# A nanobody against a Nitrospirota nucleotidyl transferase domain protein

Target sequence: MQTILYYKKNSLKYLSKIEKYAIKQFVKLIKTALGENLIDIEIFGSKVRGDFTQESDIDILIIVKDRTLDVMDKVGDIASELIFKYNLPLSPVVFSEYEYKINTDMLSPFTLNVKAEGVKL

Starting nanobody sequence: QVQLVESGGGLVQAGGSLRLSCAVSGRTFSNIVFGWFRQAPGKEREFVAGIGWSRGYTYVADSAKGRFTISRDNAKNSVYLQMDSLKPEDTALYYCAALELRPHPGGYRFRPILYWGQGTQVTVSS

Folding the sequences together gives this model.
Amino acid sequence: MQTILYYKKNSLKYLSKIEKYAIKQFVKLIKTALGENLIDIEIFGSKVRGDFTQESDIDILIIVKDRTLDVMDKVGDIASELIFKYNLPLSPVVFSEYEYKINTDMLSPFTLNVKAEGVKL
Amino acid sequence: QVQLVESGGGLVQAGGSLRLSCAVSGRTFSNIVFGWFRQAPGKEREFVAGIGWSRGYTYVADSAKGRFTISRDNAKNSVYLQMDSLKPEDTALYYCAALELRPHPGGYRFRPILYWGQGTQVTVSS
């Protein structure tokens, strides 16, 4: 039981307090803006693996039912606000559920890596 | 390209007010945020206030809350920072900044583009 709790705490161990706070705000705003269109939101990449540099992005996967121009605008608006406010390199990646499935079925290295390392927000 | 030109800085006594202006030119997108940062001598540049261009959502740093107000005039392509109840601690070089998140062509990602003005000096005497 202690090992499980320690592991869960360590899943975001490479994020600073301000990074965690900014990500929480991002998730809240994304959920509100996308509503039922939002299927999943996860953090992945070097900030999860631990091989980040000072120039590394904070990679966030967003999966939606329909990836329309309106969705991209909303995600971009929210991300730009928080990047600007917190001076943090948030890097959203937006897939429709259909696009993500196709890329996974075709063994895309990107989606396979995200499936292996992604942490649900 | 986006160009940002600040004006309105100067010398003011403590308790006074200044209004900074940022003239925005060039092509802009709905995925863009404008705002103000400041940098005092020997300190890191810090966020002051921001405003979304299309939605007009504003946010202000805790150090400026209740004293500074950010606004925009889309017809004049300008962003303003009204600074009231100024303190000597507000002395800094103030920069207008913009962040654009441009979707990659045919892609699932965004390309961040950051623009800075040249800065305008604000000096608050005690």
């Amino acid at each position: 039981m202690q090992t499980i709790l320690y592991y869960k705490k360590n899943s975001l161990k490479y994020l600073s307090k301000i990074e965690k706070y900014a990500i929480k705000q991002f998730v809240k705003l994304i959920k509100t803006a996308l509503g039922e269109n939002l299927i999943d939101i996860e953090i992945f990449g070097s900030k999860v693996r631990g091989d980040f540099t000072q120039e590394s992005d904070i990679d966030i996967l967003i999966i939606v039912k329909d990836r329309t121009l309106d969705v991209m605008d909303k995600v971009g608006d929210i991300a730009s606000e928080l990047i600007f406010k917190y001076n943090l390199p948030l890097s959203p990646v937006v897939f429709s559920e259909y696009e993500y499935k196709i890329n996974t079925d075709m063994l895309s290295p990107f989606t396979l890596n995200v499936k292996a390392e992604g942490v649900k927000l | 390209q986006v160009q940002l030109v600040e004006s309105g800085g100067g010398l003011v006594q403590a308790g006074g007010s200044l209004r900074l202006s940022c003239a925005v030119s060039g092509r802009t997108f709905s995925n863009i945020v404008f705002g103000w940062f400041r940098q005092a001598p020997g300190k890191e540049r810090e966020f002051v206030a921001g405003i979304g261009w299309s939605r007009g959502y504003t946010y202000v740093a805790d150090s400026a809350k209740g004293r500074f107000t950010i606004s925009r005039d889309n017809a004049k392509n300008s962003v303003y920072l009204q600074m009231d109840s100024l303190k000597p601690e507000d002395t800094a070089l103030y920069y207008c900044a913009a962040l654009e998140l441009r979707p990659h062509p045919g892609g699932y990602r965004f390309r961040p583009i950051l623009y800075w003005g040249q800065g305008t000096q604000v000096t608050v005497s005690s």

The target was a polymerase nucleotidyl transferase domain-containing protein from unclassified Nitrospirota, possibly a single domain of it. The site comprised a helix spanning Val71 to Lys85, a strand from Leu90 to Phe95, and nearby Asp59, Arg67 and Glu99. All three of the nanobody's CDR loops and part of its framework met the helix, while CDR3 also reached the strand.

Residues are numbered sequentially along each chain, without an antibody numbering scheme. All structures and outcomes were computed by a structure prediction model, and real binding may differ. Each step mutated the baseline, meaning the best design up to that point, and was compared with it.

## The strand edge and the helix end

Step 1, Y108K in CDR3, decreased predicted affinity. Binder Tyr108 had rested against target Arg67, Phe95 and Glu99, with a main-chain hydrogen bond to Val94. The lysine variant could not be placed reliably on the target. A positive charge beside Arg67 may have been unfavorable, even with Glu99 nearby.

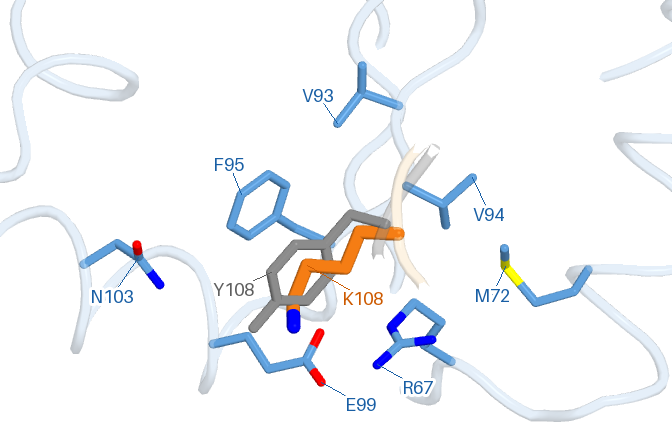
Y108K near target Arg67, Val94, Phe95 and Glu99, with the old side chain in gray, the new one in orange and target residues in blue. Each close-up shows one of several predicted models, with close polar atoms joined by dashes; a bond that most other predictions lack is treated as absent in the text.

In step 2, Y59K in CDR2 was inferior by the score. Binder Tyr59 had lain against Glu81 and Lys85 at the end of the target helix and hydrogen-bonded to the Glu81 backbone. The variant's binding mode was uncertain. Lysine could in principle pair with Glu81, but it lacks a flat ring and would bring like charge toward Lys85.

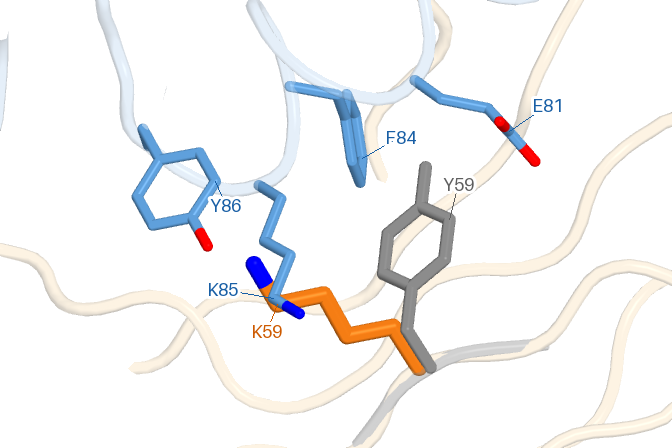
Y59K, laid onto the earlier design's pose, beside target Glu81, Phe84 and Lys85.

Step 3 combined G35S + L99A, and the modelled interface deteriorated. Binder Gly35 in CDR1 had only grazed target Phe84, whereas Leu99 in CDR3 had contacted Ser80, Ile83 and Phe84. No dependable placement emerged. Shortening the leucine could have uncovered this hydrophobic patch, or serine could have crowded Phe84; the pair did not distinguish these possibilities.

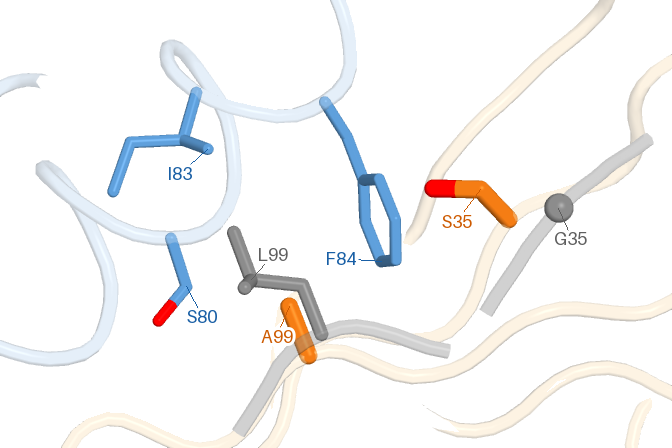
G35S + L99A with target Ser80, Ile83 and Phe84.

Y59H, in step 4, was predicted to diminish binding, and the complex was poorly defined. Histidine retains a ring and can form hydrogen bonds, but it is shorter and more polar than tyrosine. It may have been unable both to cover target Glu81 and Lys85 and to reach the helix backbone.

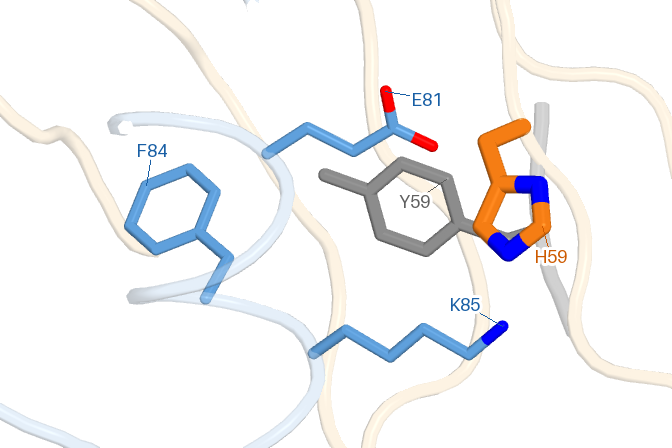
Y59H beside target Glu81, Phe84 and Lys85.

With Y59S in step 5, predicted affinity fell, again without a settled placement. Serine offers a hydroxyl but none of the ring's surface or reach. Together, the three substitutions suggested that binder position 59 needed tyrosine's size and shape over Glu81 and Lys85, beyond simple polarity.

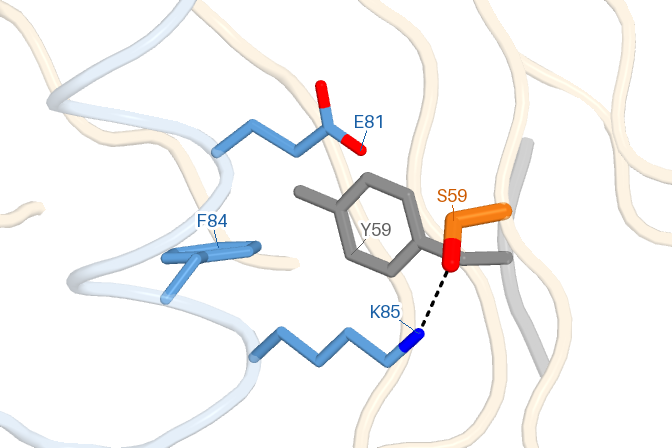
Y59S against the target helix at Glu81, Phe84 and Lys85.

Step 6, Y108G, left the score essentially unchanged, and the starting design remained the baseline. Glycine gave up the ring's contacts with target Arg67, Phe95 and Glu99 but kept the main-chain hydrogen bond to Val94. Neighboring binder Arg109 also lost its salt bridge to Asp59 and hydrogen bond to Ser91. The contacts did not explain why these losses cost so little, although the backbone pairing may have mattered more than the ring.

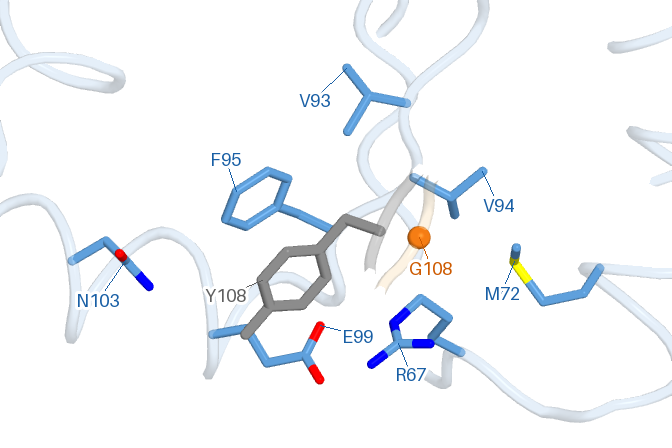
Y108G near target Arg67, Val94, Phe95 and Glu99.

## The helix face and the adjoining strand

In step 7, R55F + R109S worsened the modelled interface. Binder Arg55 in CDR2 had leaned on target Asp77, while Arg109 had paired with Asp59, hydrogen-bonded to Ser91 and touched Val93. The model could not dock the variant with confidence. Both mutations removed a positive charge near an acidic residue, so either might have been responsible.

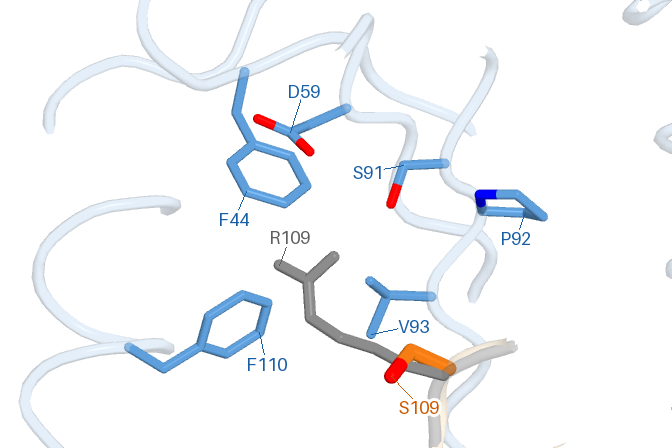
R109S with target Asp59, Ser91, Pro92 and Val93.

Step 8, L99I + Y108L, was inferior by the score and yielded no reliable arrangement. Isoleucine branches closer to the backbone than leucine, which could have disturbed the fit against target Ser80, Ile83 and Phe84. Leucine at binder position 108 put a branched aliphatic group where a ring had met Arg67, Phe95 and Glu99. Neither effect was isolated.

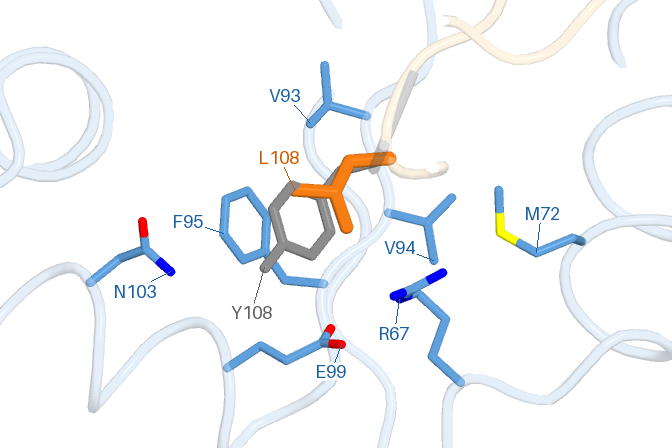
Y108L beside target Arg67, Val94, Phe95 and Glu99.

Predicted affinity decreased with Y108F + R109L in step 9, and the nanobody's position was unresolved. The first mutation removed only a hydroxyl, whereas the second removed the group that bonded to target Asp59 and Ser91. Blaming the arginine's loss would be tentative, since those bonds had vanished in step 6 without a clear penalty.

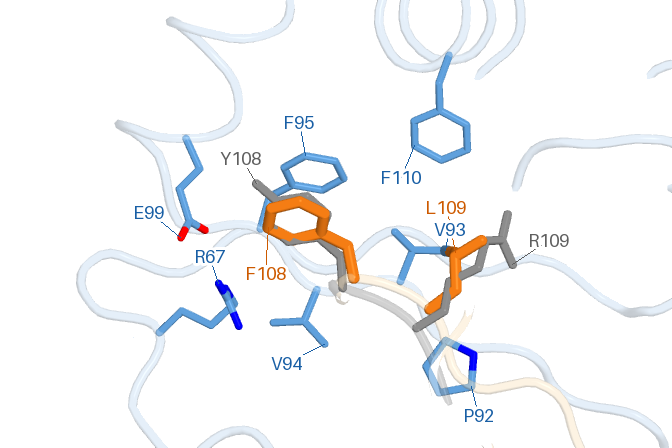
Y108F + R109L with target Arg67, Val93, Val94, Phe95 and Glu99.

R55Y alone, in step 10, was predicted to weaken binding. No trustworthy geometry replaced the contact between binder Arg55 and target Asp77. With Glu81 one helical turn away, this acidic surface probably suited a flexible, positive side chain better than a neutral ring.

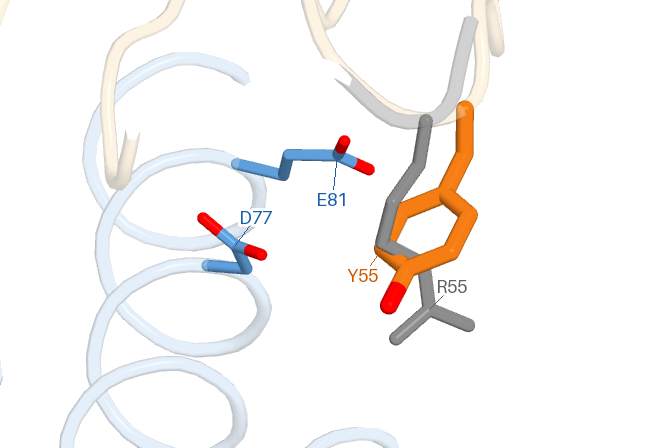
R55Y facing target Asp77 and Glu81.

Step 11, F110Y in CDR3, increased predicted affinity and became the baseline. Binder Phe110 had sat between helix and strand, against target Met72, Val75, Gly76 and Pro92. Tyrosine preserved those contacts and added hydrogen bonds to the backbone of Met72 and Gly76. Elsewhere, binder Asn31 gained a backbone hydrogen bond to Asp77, and Arg55 a salt bridge with Glu81. The hydroxyl plausibly anchored the ring to the helix without sacrificing hydrophobic contact.

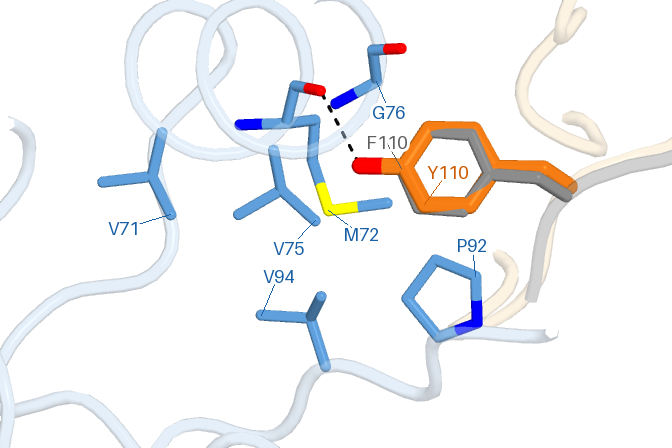
F110Y among target Met72, Val75, Gly76 and Pro92.

## The rim and the acidic ridge

In step 12, P103L + R111K was inferior to the new baseline by the score. Neither CDR3 residue had made a persistent target contact. Afterward, Leu103 only brushed target Met72 and Lys111 still made none, while binder Asn31 gained hydrogen bonds to Asp77 and the Asp73 backbone. The contacts did not account for the decline; a change in the loop's shape or stiffness was one possibility.

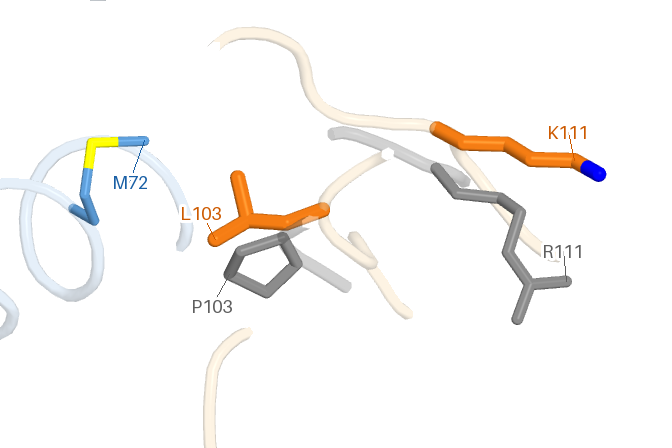
P103L + R111K, with target Met72.

The modelled interface deteriorated with Y108R in step 13. Arginine kept the main-chain bond to target Val94 and contact with Val94 and Phe95. However, it lost the tyrosine's contact with Glu99 and held its charge close to Arg67. Repulsion would explain why both lysine and arginine scored worse here while glycine was tolerated.

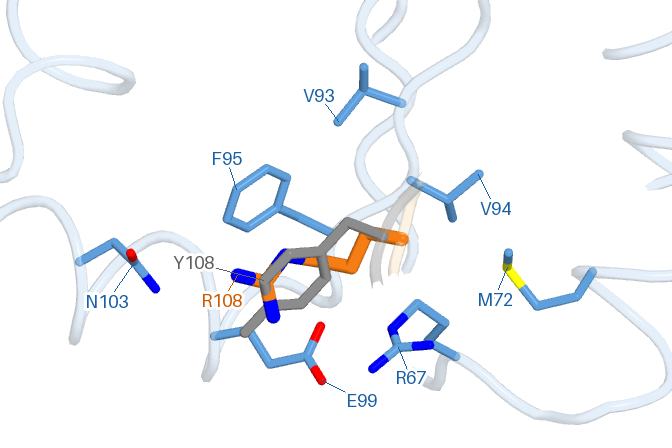
Y108R near target Arg67, Val94, Phe95 and Glu99.

Step 14, R55L, was predicted to diminish binding sharply. In this baseline, binder Arg55 formed a salt bridge with target Glu81, which leucine cannot make, and the variant had no well-defined binding mode. As with tyrosine, the result pointed to a need for positive charge over Asp77 and Glu81.

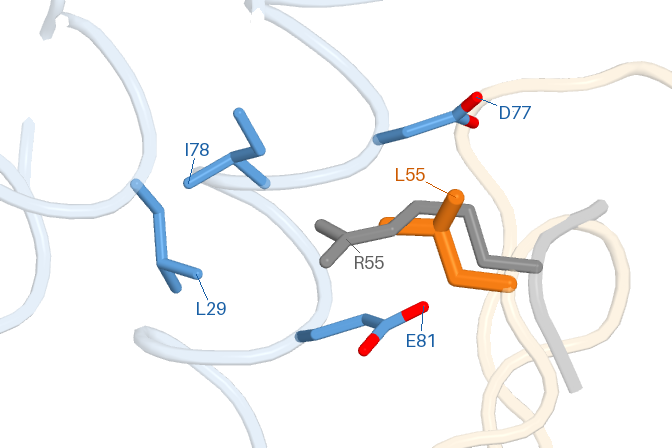
R55L beside target Asp77, Ile78 and Glu81.

## The middle of the helix

S30Y + L101V, in step 15, caused a large decrease in predicted affinity. Binder Ser30 in CDR1 had lightly touched target Asp73 and Asp77, and tyrosine made no lasting contact in its place. Leu101 in CDR3 had spanned Gly76, Ala79, Ser80 and Ile83, but the shorter valine reached only Ser80. Lost coverage of the helix was a plausible cause, although the tyrosine could also have contributed.

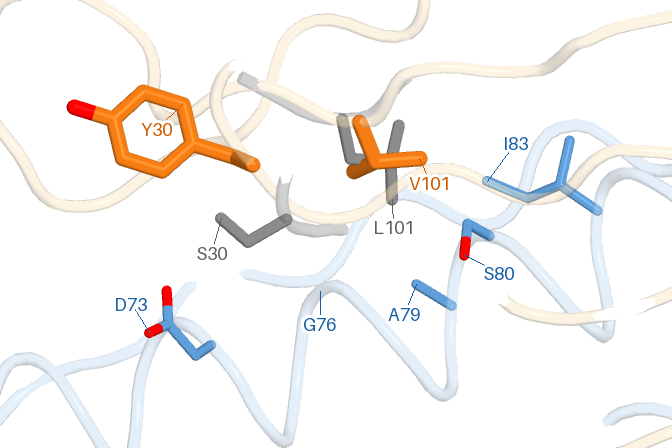
S30Y + L101V along target Asp73, Gly76, Ala79, Ser80 and Ile83.

In step 16, V33A + S54A greatly increased predicted affinity and was carried forward. Binder Val33 in CDR1 had pressed against target Ser80, Glu81 and Phe84, whereas alanine only skimmed Ser80 and Phe84. In CDR2, Ser54 had hydrogen-bonded to Asp77; alanine lay against Asp73 and Asp77 and bonded to the latter through its backbone.

The surroundings also shifted. Binder Asn31 and Trp53 gained hydrogen bonds to target Asp73, and Trp53 settled against Gly76. Asn31 and Leu101 both lost contact with Gly76, and Asn31 lost its backbone bond to Asp77. The smaller side chains may have let CDR2 seat more closely on the helix, but neither mutation was tested alone.

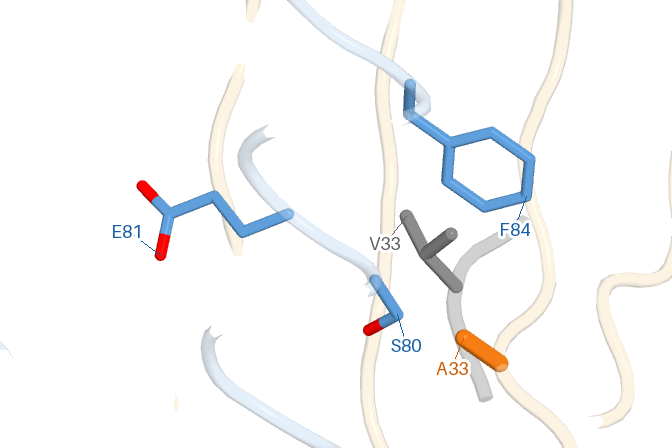
V33A facing target Ser80, Glu81 and Phe84.

## The complete interface

The best design carried V33A + S54A + F110Y. It was far superior to the start by the score, and its interface was confidently predicted.

Final nanobody sequence: QVQLVESGGGLVQAGGSLRLSCAVSGRTFSNIAFGWFRQAPGKEREFVAGIGWARGYTYVADSAKGRFTISRDNAKNSVYLQMDSLKPEDTALYYCAALELRPHPGGYRYRPILYWGQGTQVTVSS

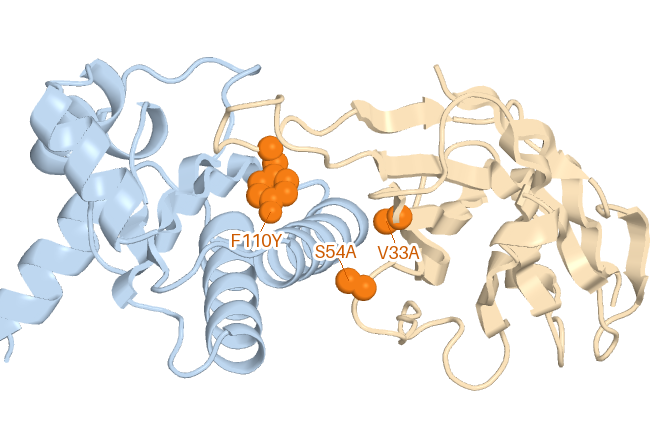
The final complex, with the target in pale blue, the binder in pale orange and side chains that differ from the start as orange spheres.

The predictions favored nonpolar cover for the target helix around Ala79, Ile83 and Phe84. Binder Leu99 and Leu101 supplied it, with Phe37, Phe47, Ala97 and Pro112, and paired mutations that altered either leucine scored worse. Tyrosine was preferred at position 59, over Glu81 and Lys85, and at 110, where the final design combined ring contacts between helix and strand with a hydrogen bond to the Met72 backbone.

Along the acidic ridge, the models favored Arg55, ultimately salt-bridged to target Asp77 and Glu81, with Asn31 and Trp53 bonding to Asp73. Alanines at binder positions 33 and 54 were favored as a pair. At the strand, the best model kept main-chain pairing with Pro92 and Val94, along with the Arg109 salt bridge to Asp59, whose individual value remained uncertain. The predictions argued against positive charge at binder position 108, aromatic or aliphatic replacements for Arg55, and smaller or charged replacements for Tyr59.